# Refining a minibinder for an IS110-like transposase domain

The target was the transposase IS110-like N-terminal domain-containing protein from Gammaproteobacteria.

Target sequence: MSVSNQRCAGIDVSKGTLDIAISNIASQFTVPSGTDGFTQIIGELKRNETRLILMEATGGLESGAACNLQSEGFDVVVINPRQARDFARAMGYLAKTDRIDARVLLQMSEVMNQHPEREKYIRPLPDAHRQILAAMVVRRR

Starting binder sequence: MSLEEQERALEQRERELKFRIFDVENAKFMVEEAGELTEEKKREYGAELKRLVRQLREVERQLARVRRAMQ

This is the structural model for those sequences.
């Protein structure tokens, strides 16, 4: 199967918020960064049978979201901001603001989702040892 | 070749072109990160991207024509 009809999403990660756009859904939504906001995102992504999610690397802010999504079974693509901008510009996705938002990231995810070679861009899962250590650090004694 | 078959073939070509543009952009980025993006290579990547984008726009125009004919 070289083409997927399954939905995909773009997530714009900011310091305090996450903006999400999902394929074939006209509205996008914003949640606060943190447990409650992330629970809402996972619920919406599962409800919409989403498989591929694309986000920009944002100086480490994206890492928590990427890891949490991967632990829930989603495929995640994390793209360097300059790569994202260069691709969006080449495709004509950017408006006059020259800003990449959740909707633009969604358009990029659709390109990946529709191609069988998308696998080479999917973020590898952290090894089990690294996941266990991360969980221990977060958990208080 | 039927209009439906033409549409399907053009849609497949469209998908391939979009993904190839992303591949070329990624290759350019990796060369640049390695400190190996000479002005000559920059011109070569730019020319390839322009060719691919032109081909994509032509496919998009052909798709519009086929879809209108199917109405």
């Amino acid at each position: 199967m070289s083409v997927s009809n399954q939905r995909c999403a773009g997530i714009d990660v900011s310091k305090g918020t996450l903006d999400i756009a999902i394929s074939n859904i006209a509205s996008q939504f914003t949640v606060p960064s943190g447990t409650d906001g992330f629970t809402q995102i996972i619920g919406e992504l599962k409800r919409n049978e989403t498989r591929l999610i694309l986000m920009e690397a944002t100086g480490g802010l994206e890492s928590g979201a990427a890891c949490n999504l991967q632990s829930e079974g989603f495929d995640v693509v994390v793209i360097n901001p300059r790569q994202a901008r260069d691709f969006a510009r080449a495709m004509g996705y950017l408006a006059k603001t020259d800003r990449i938002d959740a909707r633009v990231l969604l358009q990029m995810s659709e390109v990946m989702n529709q191609h069988p070679e998308r696998e080479k861009y999917i973020r590898p899962l952290p090894d089990a040892h690294r996941q266990i250590l991360a969980a221990m650090v977060v958990r208080r004694r | 070749m039927s209009l439906e078959e033409q549409e399907r073939a053009l849609e497949q070509r469209e998908r391939e072109l979009k993904f190839r543009i992303f591949d070329v952009e990624n290759a350019k980025f990796m060369v640049e990160e390695a400190g190996e993006l000479t002005e000559e290579k920059k011109r070569e990547y730019g020319a390839e991207l322009k060719r691919l984008v032109r081909q994509l726009r032509e496919v998009e125009r052909q798709l519009a024509r086929v879809r209108r004919a199917m109405q």

All structures and binding effects described here were predicted by computer, and none was measured at the bench.

## The first helix opposite target Asp86 and Arg82

The first variant carried two replacements in the binder's first helix, R15H and E25R. Arg15 had rested against target Gln114, and Glu25 against the similarly charged target Asp86. Predicted affinity fell sharply, so the starting design remained the current lead. The variant could not be placed reliably on the target, leaving no contacts to explain why a seemingly attractive charge reversal had not helped.

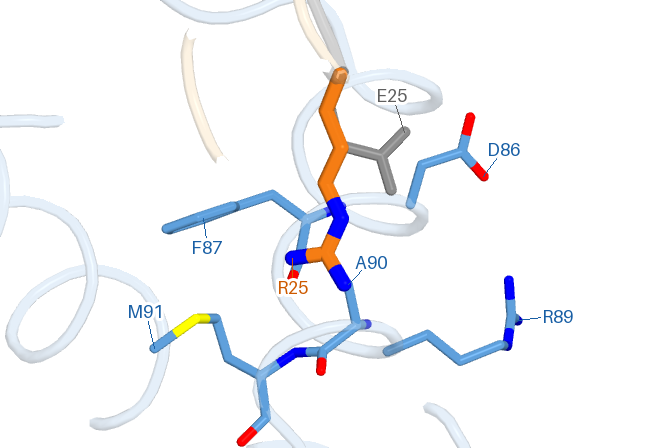
E25R is overlaid on the earlier pose near target Asp86, Phe87 and Arg89, with the old side chain gray, the new one orange and target residues blue. Dashes in these pictures mark polar contacts in a single prediction; the text follows the consensus of the predictions, so the two can differ.

Next came E33D and V53A. Binder Glu33 had formed a salt bridge with target Arg82, while Val53, on the binder's second helix, had just brushed target Ala90. This variant was predicted to bind far worse and was dropped. Its position on the target was uncertain, so the reduced reach of both side chains was only a possible cause.

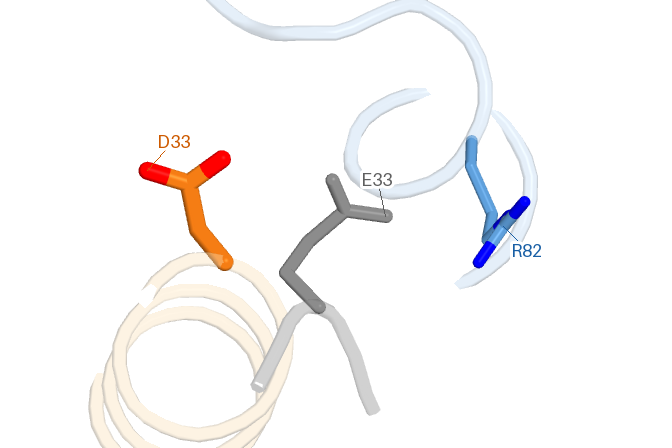
E33D is shown with target Arg82.

E25I and N26D changed two neighbors: Glu25, beside target Asp86, and Asn26, which had hydrogen-bonded to target Gln83 and leaned on target Tyr121. Predicted affinity rose, and the variant became the current lead. Ile25 lay against target Gln83, Asp86 and Phe87, while Asp26 kept the asparagine's contacts. Trading charge repulsion for nonpolar contact probably helped, although neither replacement was tested alone. The gain came despite lost salt bridges from binder Asp23 to target Lys120 and from binder Glu33 to target Arg82.

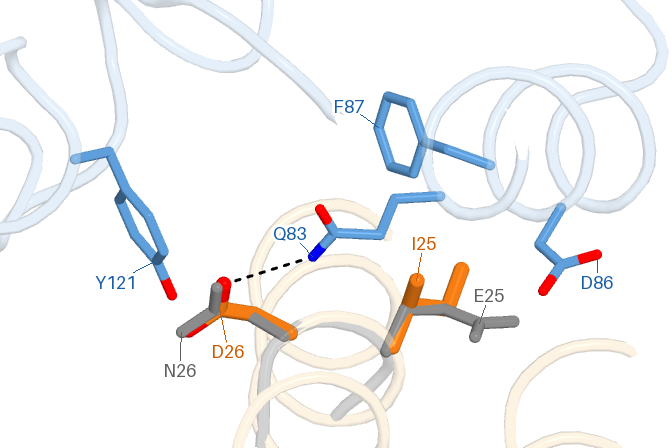
E25I and N26D appear with target Gln83, Asp86, Phe87 and Tyr121, the old binder overlaid on the new pose.

E32D shortened a side chain that had paired with target Arg82, and Y45F removed a hydroxyl from a second-helix residue with no lasting target contact. Predicted affinity was essentially unchanged, and neither was kept. Asp32 still formed the salt bridge and Phe45 stayed out of the interface, which probably explained the tie.

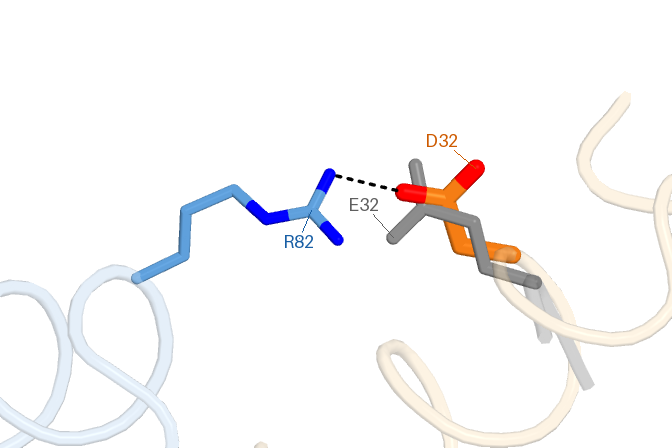
E32D is drawn beside target Arg82.

## Around target His115 and Tyr121

D23N was then combined with E32D. Binder Asp23 had hydrogen-bonded to target His115 and Tyr121, and binder Glu32 had bridged to target Arg82. The pair was predicted to diminish binding and was set aside. Asn23 kept only the histidine bond, Asp32 let go of the arginine, and binder Phe22 lost target Ile79. A new hydrogen bond from binder Asp26 to target Tyr121 apparently did not make up for these losses.

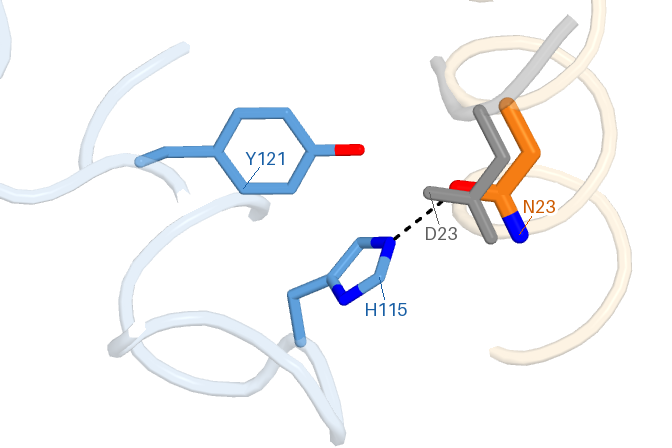
D23N is shown with target His115 and Tyr121.

F19Q and D23L made a hydrophobic position polar and a charged one hydrophobic. Phe19 had covered target Val111, Gln114, His115 and Pro116, and Asp23 had bonded to target His115 and Tyr121. The result was expected to be a much weaker binder than the current lead. Gln19 reached only target Gln114, bonding to its backbone, and Leu23 touched target His115 without a hydrogen bond. Contacts shifted elsewhere too, but lost nonpolar coverage and lost polar partners were the likely costs.

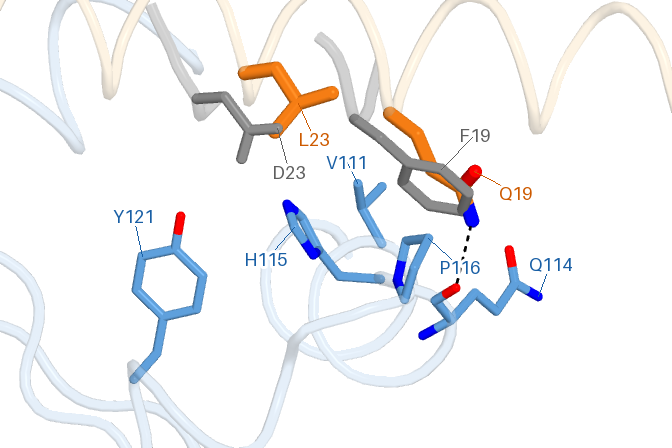
F19Q and D23L are shown among target Val111, Gln114, His115, Pro116 and Tyr121.

D23S and D26H removed two binder carboxylates. Asp23 had engaged target His115 and Tyr121, while Asp26 had bonded to target Gln83 and touched the same tyrosine. Predicted affinity was lower, so both aspartates stayed. Ser23 merely grazed target Tyr121, and His26 lay against that ring but lost the bond to target Gln83. This polar patch seemed to prefer the hydrogen-bond geometry of the aspartates.

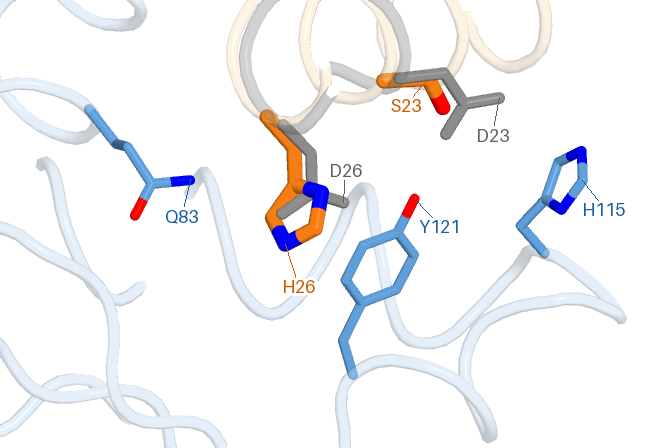
D23S and D26H appear beside target Gln83, His115 and Tyr121.

## Around target Phe87 and Met91

Another variant combined K18V with I25R. Lys18 had stretched along target Met91 and Val111, and Ile25 had nestled against target Gln83, Asp86 and Phe87. Predicted affinity fell far below that of the current lead. No dependable binding arrangement emerged, just as with the earlier arginine at binder position 25. That suggested a poor fit for a long, positive side chain there, although both cases included a second replacement.

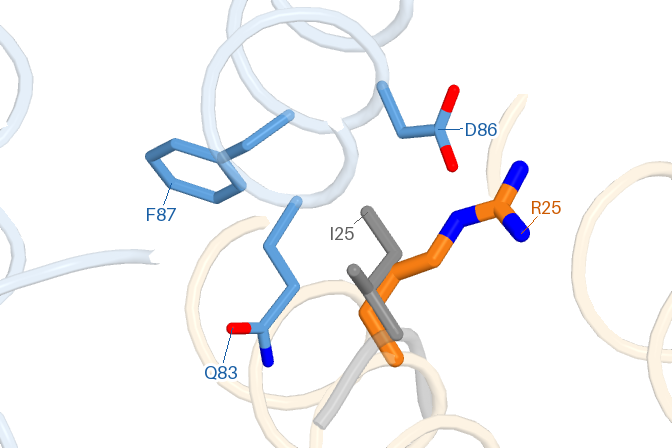
I25R is overlaid on the earlier pose with target Gln83, Asp86 and Phe87.

K18D, F22Y and F29D made the first helix more polar. Lys18 had touched target Met91 and Val111; Phe22 had sat among target Ile79, Phe87, Met112 and Tyr121; and Phe29 had covered target Asn80 and Gln83. The variant was predicted to bind much worse and was discarded. Its placement was unreliable, but putting charges and a hydroxyl where hydrocarbon had met the target plausibly made shedding water more costly.

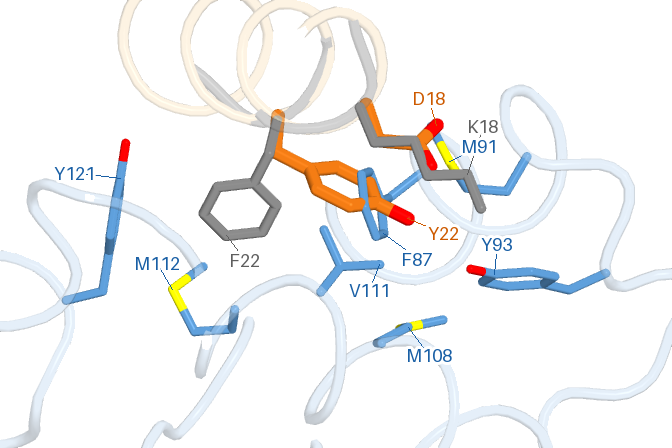
F22Y and K18D are overlaid on the earlier pose near target Phe87, Met91, Val111, Met112 and Tyr121.

K18M and I21M introduced two methionines. Lys18 had lain across target Met91 and Val111, and Ile21 across target Phe87 and Met91. Predicted affinity was far lower, and the current lead stood. Met18 preserved the lysine's contacts, but Met21 missed target Phe87, and binder Arg57 lost its hydrogen bond to the backbone of target Ala90. These modest changes did not fully explain so large a drop.

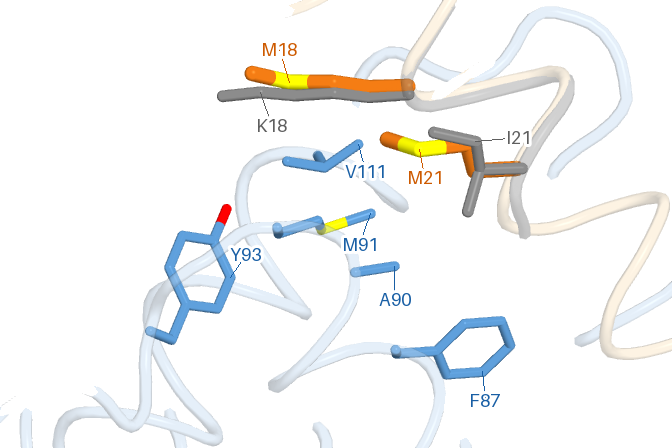
K18M and I21M are drawn with target Phe87, Ala90, Met91, Tyr93 and Val111.

K18R kept the positive charge beside target Met91 and Val111, while E60I changed a second-helix residue without a consistent target partner. Together they were predicted to diminish binding, and neither was retained. Arg18 added hydrogen bonds to target Tyr93 and the backbone of target Met91. However, binder Ile21 lost target Phe87 and binder Arg57 lost its bond to target Ala90, suggesting that the new bonds came at the expense of the neighboring fit.

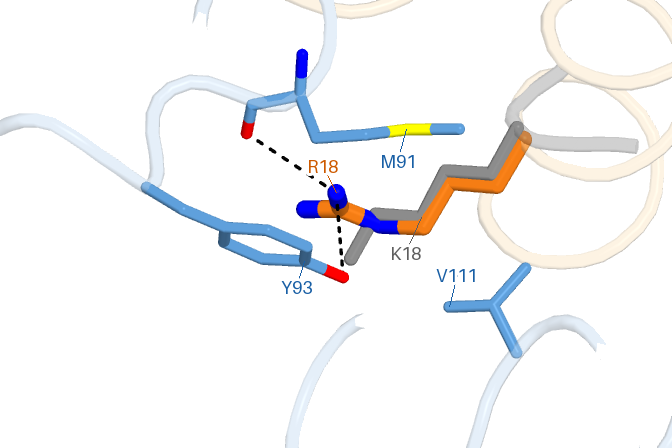
K18R is shown with target Met91, Tyr93 and Val111.

## The interface ends, at target Gln114 and Arg82

F19I, M30H and V31T arrived together. Binder Phe19 had contacted target Val111, Gln114, His115 and Pro116, whereas binder Met30 and Val31 had made no persistent target contact. The combination was predicted to boost binding, and all three entered the current lead. Ile19 kept the ring's partners except target Val111, and the other two stayed off the interface. Binder Phe22 gained target Met108 and His115 while leaving target Phe87, and binder Arg15 regained target Gln114. A smaller residue at position 19 may have let the helix settle differently, but its contribution was not isolated.

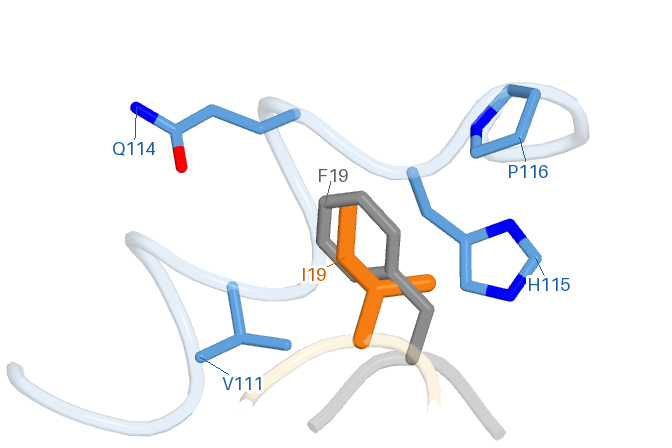
F19I appears with target Val111, Gln114, His115 and Pro116.

R15E and K28M removed two positive charges from the binder. Arg15 had leaned on target Gln114, and Lys28 had formed a salt bridge with target Asp86. Predicted affinity fell steeply, and the variant was rejected. Glu15 still touched the glutamine, but Met28 scarcely reached the aspartate, and binder Phe22 slipped off target Ile79. The missing salt bridge was a likely cause, though the charge reversal could also have mattered.

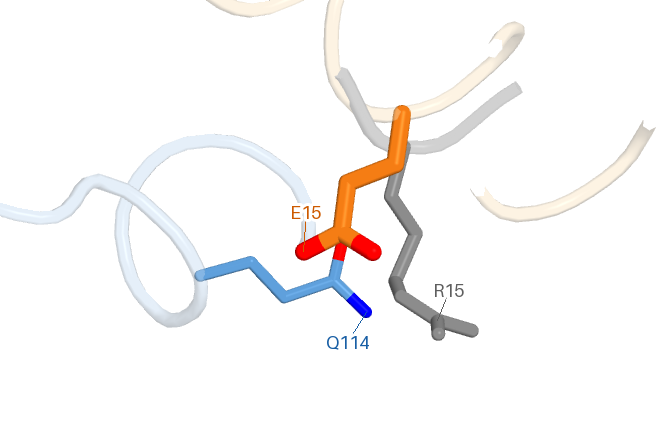
R15E is drawn beside target Gln114.

E32D returned, this time with V59T. Binder Glu32 had paired with target Arg82, and Val59, on the second helix, had no regular contact with the target. The variant was expected to be a stronger binder and became the current lead. Asp32 maintained the salt bridge and Thr59 remained outside the interface, so the contacts did not explain the gain. Given its mixed history, E32D could not be credited alone.

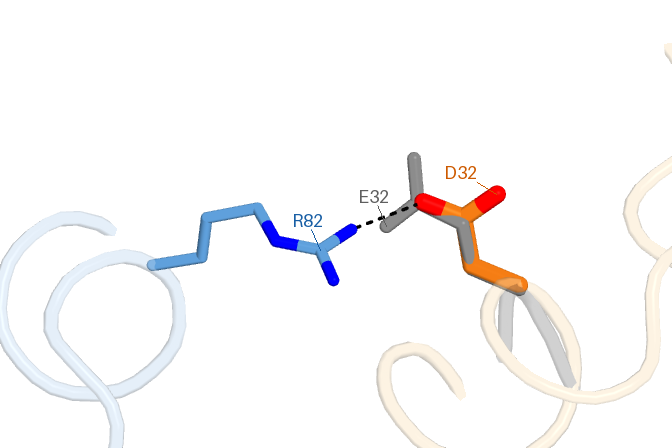
E32D appears with target Arg82.

I19M, I25Y and V53R replaced three branched side chains. Ile19 had touched target Gln114, His115 and Pro116; Ile25 had met target Gln83, Asp86 and Phe87; and Val53 had rested on target Ala90. This variant was predicted to bind far worse than the current lead. Met19 lost target Pro116, and Tyr25 traded target Gln83 for Ala90, which Arg53 also touched. The longer side chains may have displaced the first helix, since binder Phe22 left target Met108 and His115.

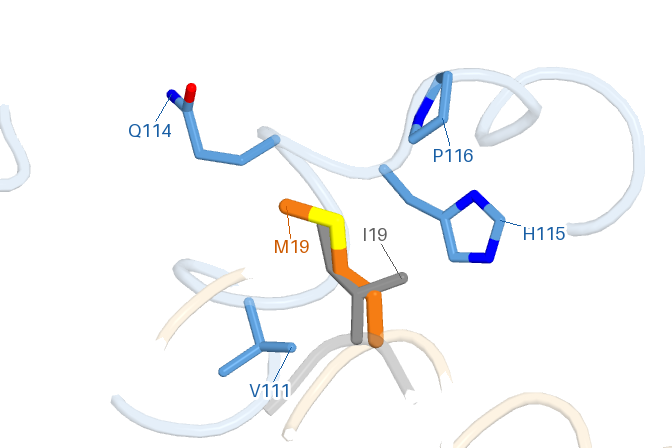
I19M is shown near target Val111, Gln114, His115 and Pro116.

I19Y was paired with E33D. Ile19 had lain against target Gln114, His115 and Pro116, and Glu33 had by then recovered its salt bridge with target Arg82. Predicted affinity was lower, and neither replacement was kept. Tyr19 retained the isoleucine's partners, but Asp33 lost the arginine, and binder Phe22 again moved off target Met108 and His115. Extra bulk at one end, insufficient reach at the other, or both could have been responsible.

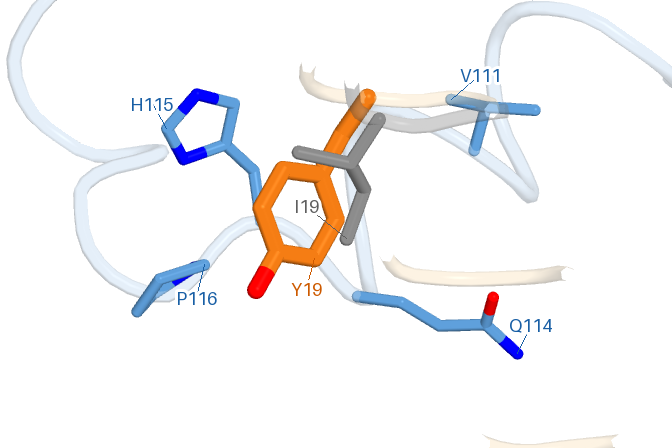
I19Y is drawn with target Val111, Gln114, His115 and Pro116.

## The interface as a whole

The best design overall carried F19I, E25I, N26D, M30H, V31T, E32D and V59T. It was predicted to bind far better than the starting design, and its interface was modelled with confidence.

Final binder sequence: MSLEEQERALEQRERELKIRIFDVIDAKFHTDEAGELTEEKKREYGAELKRLVRQLRETERQLARVRRAMQ

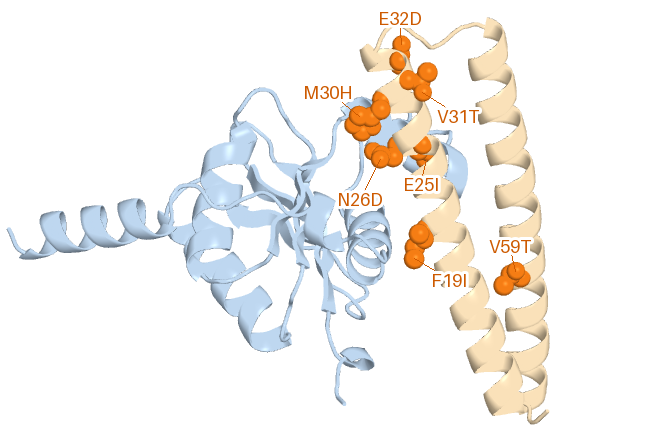
The final complex is shown with the target pale blue, the binder pale orange and the side chains that differ from the start as orange spheres.

Because replacements always came in groups, the preferences at single positions remained inferences. The predictions favored a hydrophobic face on the binder's first helix, with Phe22 among target Ile79, Met108, Met112, His115 and Tyr121. Compact, branched isoleucines suited position 19, by target His115 and Pro116, and position 25, by target Asp86 and Phe87. Binder Ile21 and Phe29 extended that face to target Met91 and Gln83 respectively, and the long side chains of binder Arg15 and Lys18 lay along target Gln114 and Val111.

Around this face, the predictions favored matched polar partners: binder Asp23 for target His115, Asp26 for target Gln83 and Tyr121, and Lys28 for target Asp86. Target Arg82 accepted either acid at binder position 32 but appeared to need glutamate's reach at 33. On the second helix, binder Val53 and Leu56 covered target Ala90 and Met91, whose backbones were hydrogen-bonded by binder Arg57.

The predictions disfavored variants with a charged or bulky residue at binder position 25, added polarity at 19, 22 or 29, or a shorter acid at 33. They also went against every variant that gave up binder Arg15, Lys18, Ile21, Asp23, Lys28 or Val53, even when new hydrogen bonds appeared.